Mutations in a minibinder designed against a dephospho-CoA kinase

The target is dephospho-CoA kinase from the TACK group.

Target sequence: MSSRCPGKPIVLIVGLPGSGKDEASKTLEEALGYKIIRMSDLLIEEVERRGLSKTRESLRSVGIELRRERGASVIAKLAIEIIKRSPPPRCYVVNGIRNIEEIDEFKKEFGEDVVTIAILSSKWLRFIRTSLRKREGFDRGSYEEFLREDREEIETFHLGDALVYADHFLINEGCLEEFKWKLLSLVTG

Starting binder sequence: MNVPKDILEILKDWMKNIIGEEVDEDDPDDVEMKLRYIKFYIKNSGGPSIRDKEALRKLREFFGL

Predicted starting complex, target first:
């Protein structure tokens, strides 16, 4: 009885850069003891295994190549193997889901133990958050560059599809404490 | 740079609770930079829907918006 997760065992987070997906993962870890799997870390490990530089270009090209060679859910399969090797209870938040095929792979493996939550914020707030983390000065060109990169990411990985495919949606535009409370309520039911 | 105390307190609150960042109030460059981001936010989005309307009015007046 006490060996169960505090809520849904497998929480999949979909979110654009700057939406608050890292804050969501941290909240689940700190409040509920969930372990975090970052999909980008699994991709980085594959790039390193290939002896390639960890540049944005290498990460993007390896990610595209892996998906073409092994299917769109290849990174999700790596994450699933990590979860299956761990001792119960298996309470995980998976940060950085990029496509519908990844969501389907988790649901195929874990069934009703999976919940998918989309984290949504306006491009204005996402720009501010990402820009401050990079310690870049504000100017008009920085926002235009953000939009161009943001669009490329969305189109390359079909992030919009994954966002609308989620089981639940959380808006992160008001108060971070309210966002955290709503997230915890969703996970614990 | 001379930032009124009430503006500085609103900045600290919004940065922490909307953006997730602290303000180094002893660093005038940090304060000015974060004020520019808040001005950008208000100008483009109209500001947060759940924050005190008085705070928004004060910021709009301060920024000349």
């Amino acid at each position: 009885m006490s060996s169960r997760c505090p809520g849904k065992p497998i929480v999949l987070i979909v979110g654009l850069p700057g939406s608050g997906k890292d804050e969501a993962s941290k909240t689940l870890e700190e409040a509920l003891g969930y372990k975090i799997i970052r999909m980008s870390d699994l991709l980085i490990e594959e790039v390193e295994r290939r002896g390639l530089s960890k540049t944005r270009e290498s990460l993007r090209s390896v990610g595209i190549e892996l998906r073409r060679e092994r299917g769109a859910s290849v990174i999700a399969k790596l994450a699933i193997e990590i979860i299956k090797r761990s001792p119960p209870p298996r309470c995980y938040v998976v940060n950085g889901i990029r496509n519908i095929e990844e969501i389907d792979e988790f649901k195929k493996e874990f069934g009703e133990d999976v919940v998918t939550i989309a984290i949504l914020s306006s491009k204005w707030l996402r720009f501010i958050r990402t820009s401050l983390r990079k310690r870049e000065g504000f100017d008009r060109g920085s926002y235009e560059e953000f939009l161009r990169e943001d669009r490329e990411e969305i189109e390359t990985f079909h992030l919009g599809d994954a966002l609308v495919y989620a089981d639940h949606f959380l808006i992160n535009e008001g108060c971070l404490e309210e966002f955290k409370w709503k997230l915890l309520s969703l996970v614990t039911g | 740079m001379n930032v009124p105390k009430d503006i500085l307190e609103i900045l600290k609150d919004w940065m922490k609770n909307i953006i997730g960042e602290e303000v180094d109030e002893d660093d005038p460059d940090d304060v000015e930079m974060k004020l520019r981001y808040i001005k950008f936010y208000i100008k483009n989005s109209g500001g947060p829907s759940i924050r005190d309307k008085e705070a928004l009015r004060k910021l709009r007046e301060f920024f000349g918006l």

All structures and binding outcomes here are computed predictions, not measurements.

1. Mutating F to N at position 40, in the binder's second helix, greatly reduces predicted binding. The phenylalanine lies against target W124, F127, I128, F138 and Y143, whereas asparagine reaches only F138. Binder I19 also leaves target I128, and binder Y37 loses its hydrogen bond to target S131. A small polar amide probably cannot cover this largely aromatic surface. The starting sequence remains the working design.

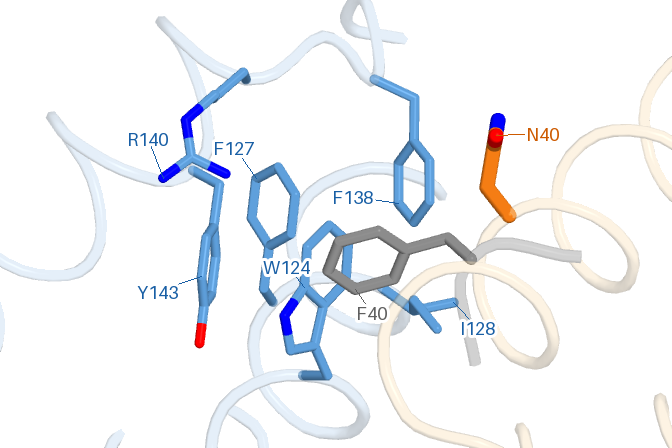
F to N at position 40 near target W124, F127, F138 and Y143, with the old side chain gray, the new one orange and target residues blue. Here and below, any dashes link polar atoms that lie close in one sampled model; the text goes by what most predictions agree on, which may be fewer bonds.

2. With K to E at position 5, in the first helix, predicted binding is essentially unchanged. Neither side chain makes steady contact with the target, which may be why the charge reversal is tolerated. The mutation is not adopted at this step.

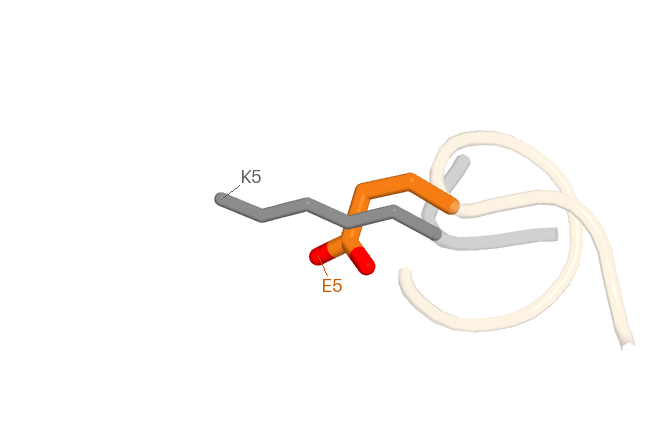
K to E at position 5, with no target residue close enough to be drawn.

3. A variant combining N to Y at position 17, Y to R at 37, F to Y at 40 and I to V at 50 is strongly disfavored by the calculation. No reliable complex emerges, so new contacts cannot be read. In the working design, binder Y37 rests against target I128, S131, L132 and F138 and hydrogen bonds to S131 and the E136 backbone. Altering both it and binder F40 may disrupt the nonpolar center of the interface, though no mutation is isolated here.

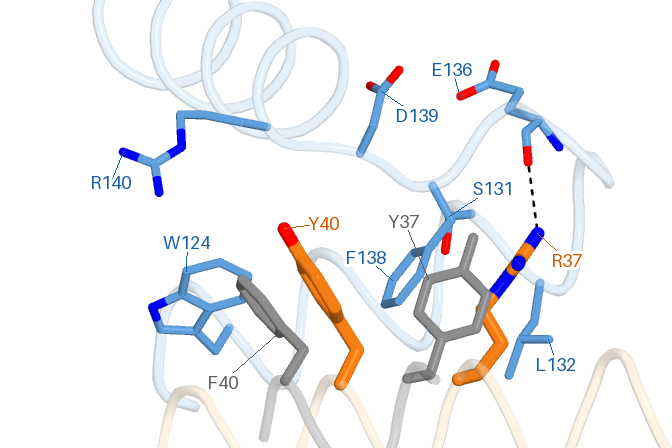
Y to R at position 37 and F to Y at 40, near target W124, S131, L132 and F138.

4. The modelled interaction gets much weaker with I to Y at position 18, K to M at 34, Y to F at 41 and I to H at 50. The binder's placement becomes uncertain. Originally, its I18 contacts target L125 and forms a backbone hydrogen bond with R129, its K34 meets L132, and its Y41 covers L125 and I128. A bulky ring at 18 could crowd the first helix against the target, but the cause is unresolved and the variant is dropped.

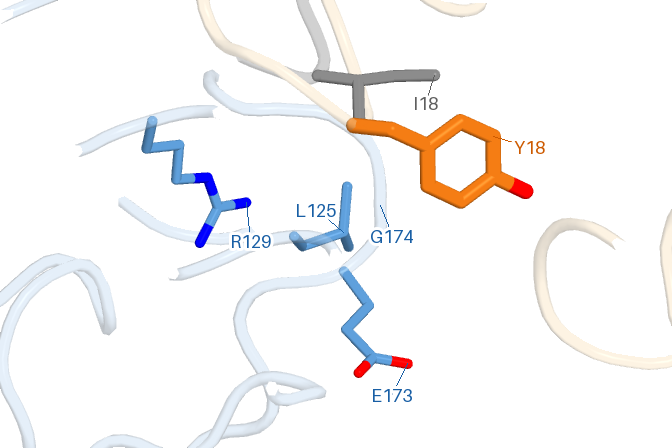
I to Y at position 18, near target L125, R129, E173 and G174.

5. Introducing Y to M at position 37, F to I at 40, Y to M at 41 and S to W at 45 is computed to be highly unfavorable, and gives no dependable binding mode. The second helix loses the rings that cover the target helix around I128, while a large indole replaces the serine beside target W124. The substitutes are hydrophobic, which suggests that shape matters as well as nonpolar character.

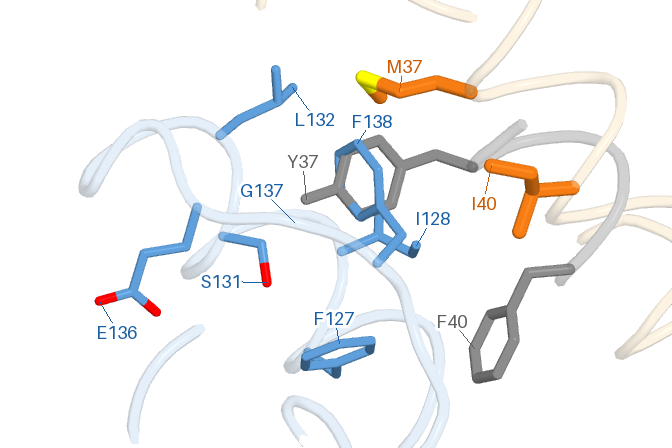
Y to M at position 37 and F to I at 40, near target F127, I128, L132 and F138.

6. Predicted binding falls sharply for M to E at position 15, E to Q at 21, F to L at 40 and P to L at 48. Of the phenylalanine's target partners, leucine keeps only F138, just as asparagine does in variant 1. Binder Q21 gains a hydrogen bond to the target L132 backbone and binder R51 a salt bridge to target E178, while positions 15 and 48 remain marginal. The polar gains apparently cannot offset the lost ring contacts, although the other mutations may share responsibility.

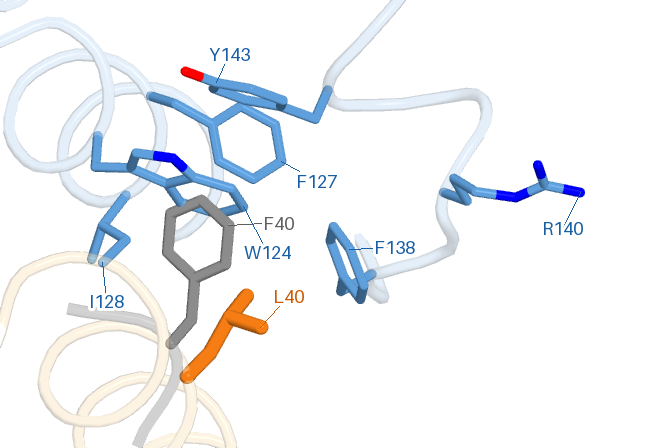
F to L at position 40, near target W124, F127, I128, F138 and Y143.

7. The calculation disfavors N to Q at position 17, K to Y at 34, F to Y at 40 and I to V at 50. Binder Q17 retains the backbone pairing with target L176 and adds a hydrogen bond to that backbone, and binder Y34 still meets L132. Tyrosine at 40 keeps target W124 and F138 but loses F127, I128 and Y143. Its hydroxyl may prevent the ring from seating as before, an inference that these combined mutations cannot confirm.

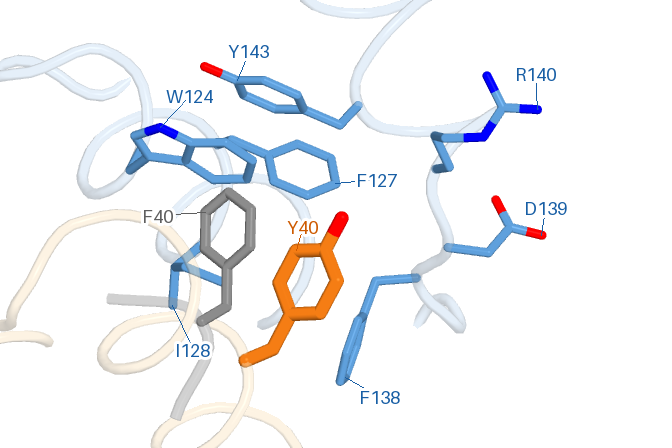
F to Y at position 40, near target W124, F127, F138 and Y143.

8. Together, E to K at position 21, F to Y at 40, Y to H at 41 and N to I at 44 make the modelled interaction far weaker. The prediction does not settle on a trustworthy arrangement. Histidine offers less nonpolar surface than the tyrosine lying on target L125 and I128, and the mutations at 40 and 44 both alter neighbors of target W124. Any of these could contribute, and the working design stands.

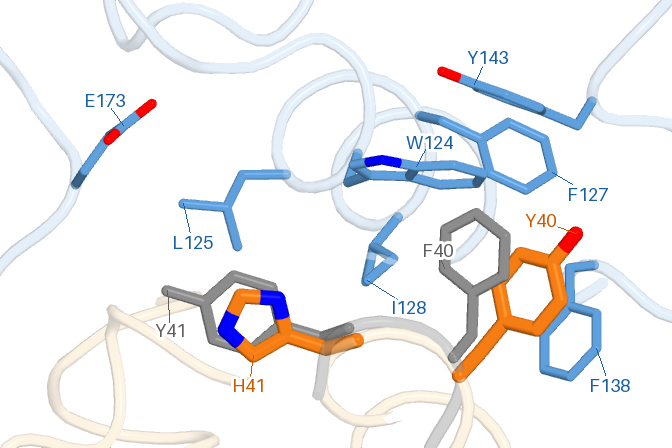
F to Y at position 40 and Y to H at 41, near target W124, L125, F127 and I128.

9. On its own, Y to R at position 37 is computed to be very unfavorable. The binder no longer adopts a credible position on the target. A flexible, charged side chain is probably a poor substitute for a flat ring among target I128, L132 and F138. This mutation could by itself account for the result of variant 3.

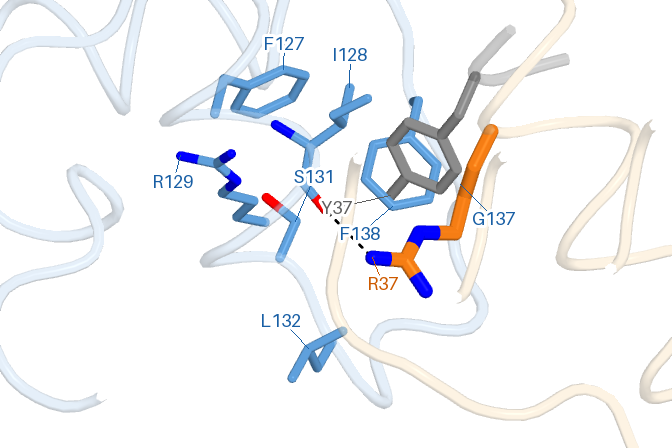
Y to R at position 37, near target I128, S131, L132 and F138.

10. Predicted binding is reduced by E to M at position 21, K to L at 34, Y to F at 37 and R to H at 51. Binder M21 and L34 both preserve contact with target L132, while H51 loses the arginine's faint contact with target G174 and C175. Binder F37 reaches target F127 but gives up F138 and the tyrosine's hydrogen bonds, and binder I19 and F40 both leave target I128. Looser coverage of I128 may matter, but no individual mutation can be blamed.

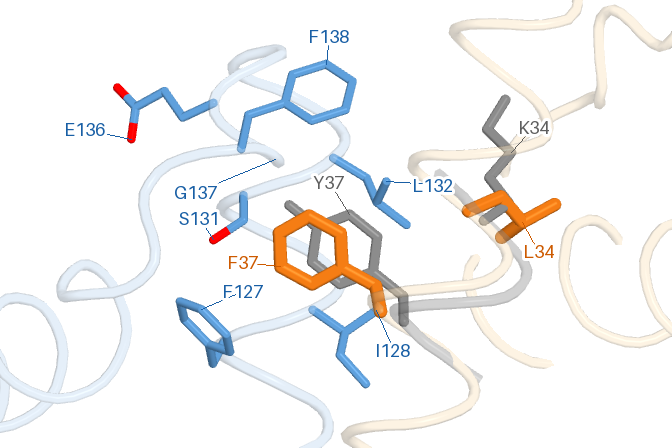
Y to F at position 37 and K to L at 34, near target F127, I128, L132 and F138.

11. Predicted binding is improved by K to E at position 5, K to R at 16, E to V at 21 and R to K at 36. Valine, in the loop after the first helix, keeps the glutamate's contact with target L132, while R16 and K36 only graze the target. Binder M15 now settles against target L132, I19 against R129 and M33 against G137, although the Y37 hydrogen bond to target S131 and the F40 contact with target I128 disappear. Removing a charge beside L132 plausibly helps, but only the mutation at 5 has been tested alone, without effect. All four mutations enter the working design.

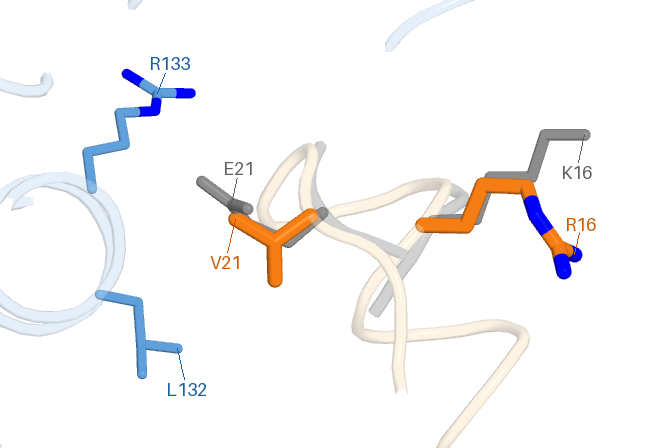
E to V at position 21 and K to R at 16, near target L132 and R133.

12. The set K to L at position 34, Y to F at 37, N to D at 44 and R to G at 51 is heavily disfavored by the calculation. The resulting complex is too uncertain to interpret. Aspartate would put a charge beside target W124, and glycine could loosen the binder loop near target G174 and C175. These remain possibilities only, and variant 11 stays the working design.

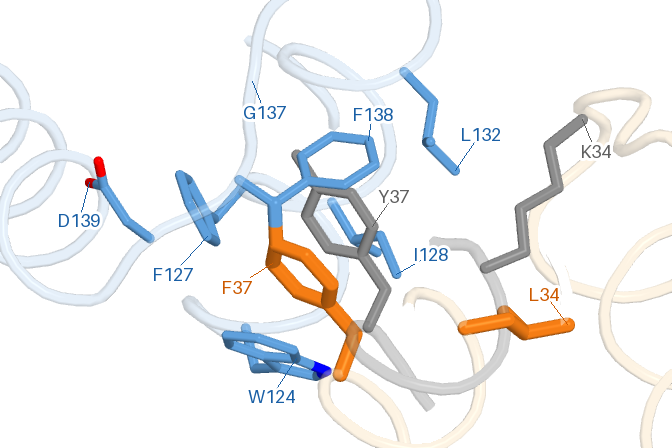
Y to F at position 37 and K to L at 34, near target W124, I128, L132 and F138.

13. With Y to V at position 37, the modelled interaction gets much weaker. In the working design, the tyrosine spans target F127, I128, S131, L132, G137 and F138 and hydrogen bonds to the backbone of E136 and G137. Valine retains only L132 and F138, and binder M15 and V21 both lose target L132. The short, branched side chain seems unable to fill the space between the target helix and the following loop.

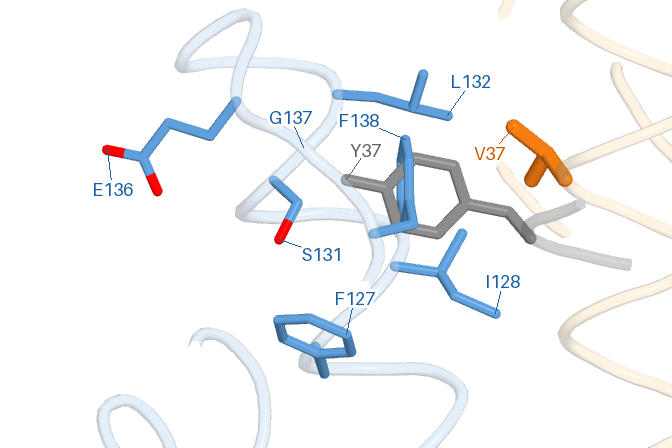
Y to V at position 37, near target F127, I128, L132 and F138.

14. A large drop in predicted binding follows I to Y at position 19, in the first helix. Isoleucine contacts target I128 and R129 and makes a backbone hydrogen bond with R133. Tyrosine keeps I128 and reaches L125 and L132, but loses both arginines. Binder I18 also leaves target L125 and binder V21 leaves L132. The larger ring probably displaces its neighbors, a cost not recovered by a new salt bridge between binder D30 and target R135.

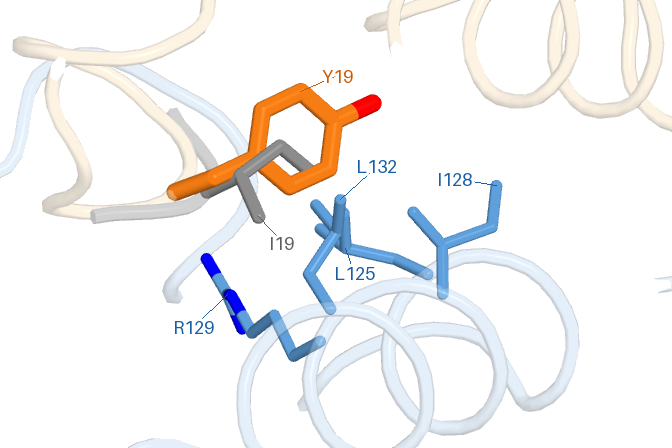
I to Y at position 19, near target L125, I128, R129 and L132.

15. Made alone, Y to F at position 37 is favored by the calculation and joins the working design. The ring keeps all of the tyrosine's packing partners, so the hydrogen bonds to the target backbone appear dispensable. Binder I18 gains target G174, M33 gains L132, and Y41 forms a hydrogen bond with E173. Removing the hydroxyl may let the binder seat more closely. The losses in variants 10 and 12 therefore probably arise from the accompanying mutations or their combination with this one.

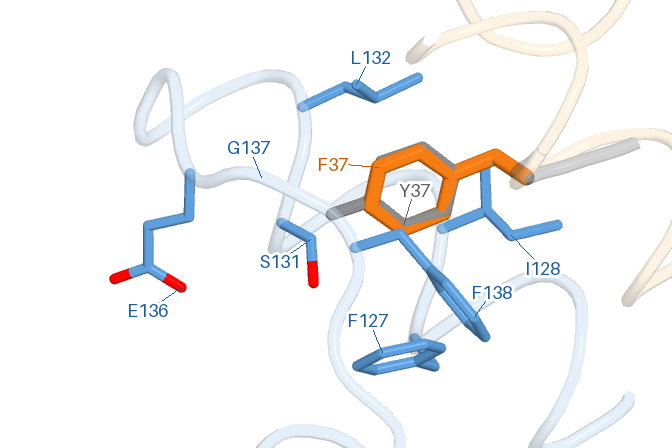
Y to F at position 37, near target F127, I128, S131, L132 and F138.

16. Changing M to K at position 33, in the second helix, is computed to be strongly unfavorable. Methionine touches target L132 and G137, but lysine keeps only G137. Farther away, binder Y41 and S49 lose their hydrogen bonds to target E173, and binder I18 leaves G174. A charged tip likely suits the surface beside L132 poorly, and the distant losses suggest that the whole binder shifts. Methionine is retained.

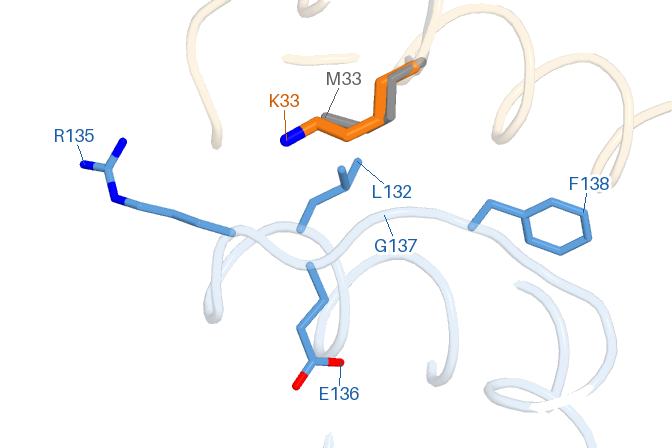
M to K at position 33, near target L132, R135, E136 and G137.

17. Predicted binding is greatly reduced by N to M at position 17, M to L at 33, S to L at 45 and P to D at 48. Binder M17 adds contact with target C175 while preserving the backbone pairing with L176, and L45 stays against target W124. However, L33 and D48 have no steady partners, and binder F37 loses target F127 and G137. Leucine may lack methionine's reach at 33, though its effect is not separated from the rest.

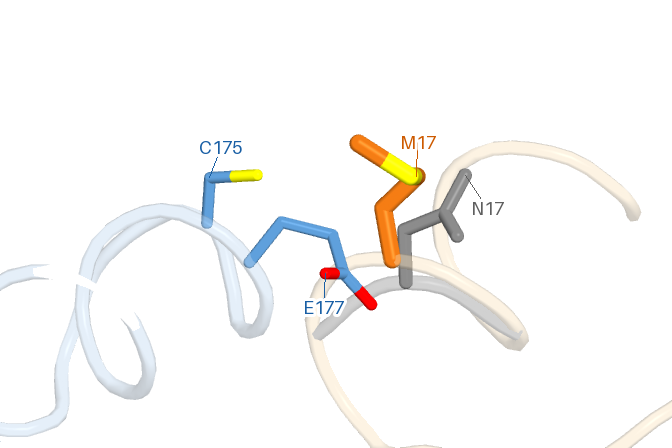
N to M at position 17, near target C175 and E177.

18. The calculation strongly disfavors F to L at position 37. Leucine holds target I128, L132 and F138 but misses F127, S131 and G137. The first helix also loosens, as binder M15 leaves target L132, I18 leaves G174, and I19 loses its backbone hydrogen bond to R133. As with valine, an aliphatic side chain seems unable to replace the broad face of the ring.

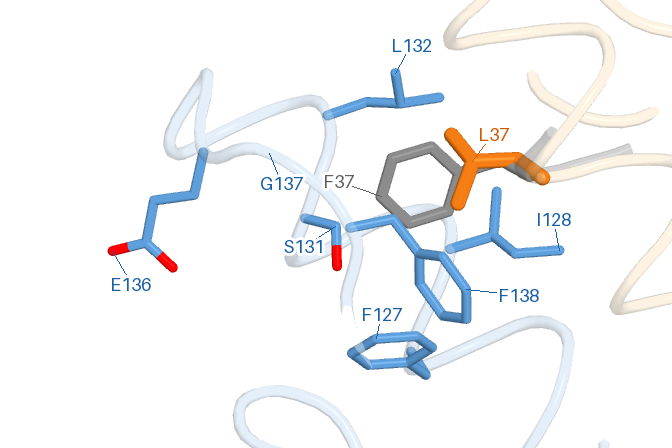
F to L at position 37, near target F127, I128, S131, L132 and G137.

The best design overall is variant 15, which carries K to E at position 5, K to R at 16, E to V at 21, R to K at 36 and Y to F at 37. Its interface is modelled with confidence, and its predicted binding is much stronger than that of the starting design.

Final binder sequence: MNVPEDILEILKDWMRNIIGVEVDEDDPDDVEMKLKFIKFYIKNSGGPSIRDKEALRKLREFFGL

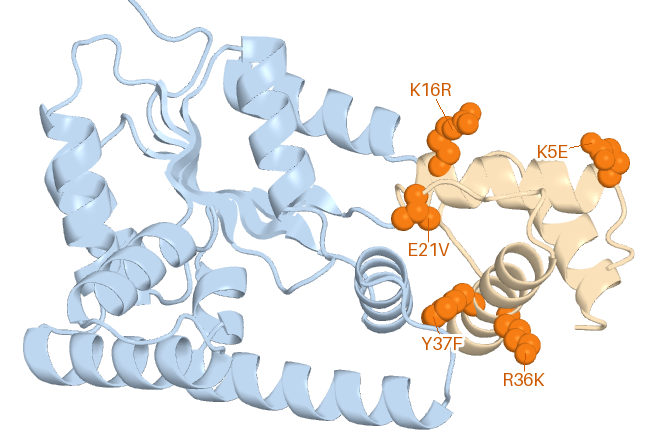
The final complex, with the target pale blue, the binder pale orange and side chains that differ from the start as orange spheres.

The predictions favor a binder that covers the target helix from W124 to R133 and the loop around F138, with phenylalanines at binder positions 37 and 40. At 37, tyrosine serves less well, and arginine, valine and leucine are strongly disfavored. At 40, every variant that replaces phenylalanine fares worse, although only asparagine is tested alone. Around these rings, the calculation favors isoleucine over a bulky tyrosine at 19 and methionine over a charged lysine at 33. Valine at 21 and methionine at 15 add nonpolar cover for target L132, with less direct support.

In the final model, binder Y41 covers target W124, L125 and I128 and hydrogen bonds to E173, while the backbones of binder N17 and S49 pair with target L176 and E173. These contacts appear worth preserving, though none is tested in isolation. The predictions argue against shrinking the central rings, placing charge at 33 or 37, or giving up nonpolar packing for extra polar contacts at the edge of the interface.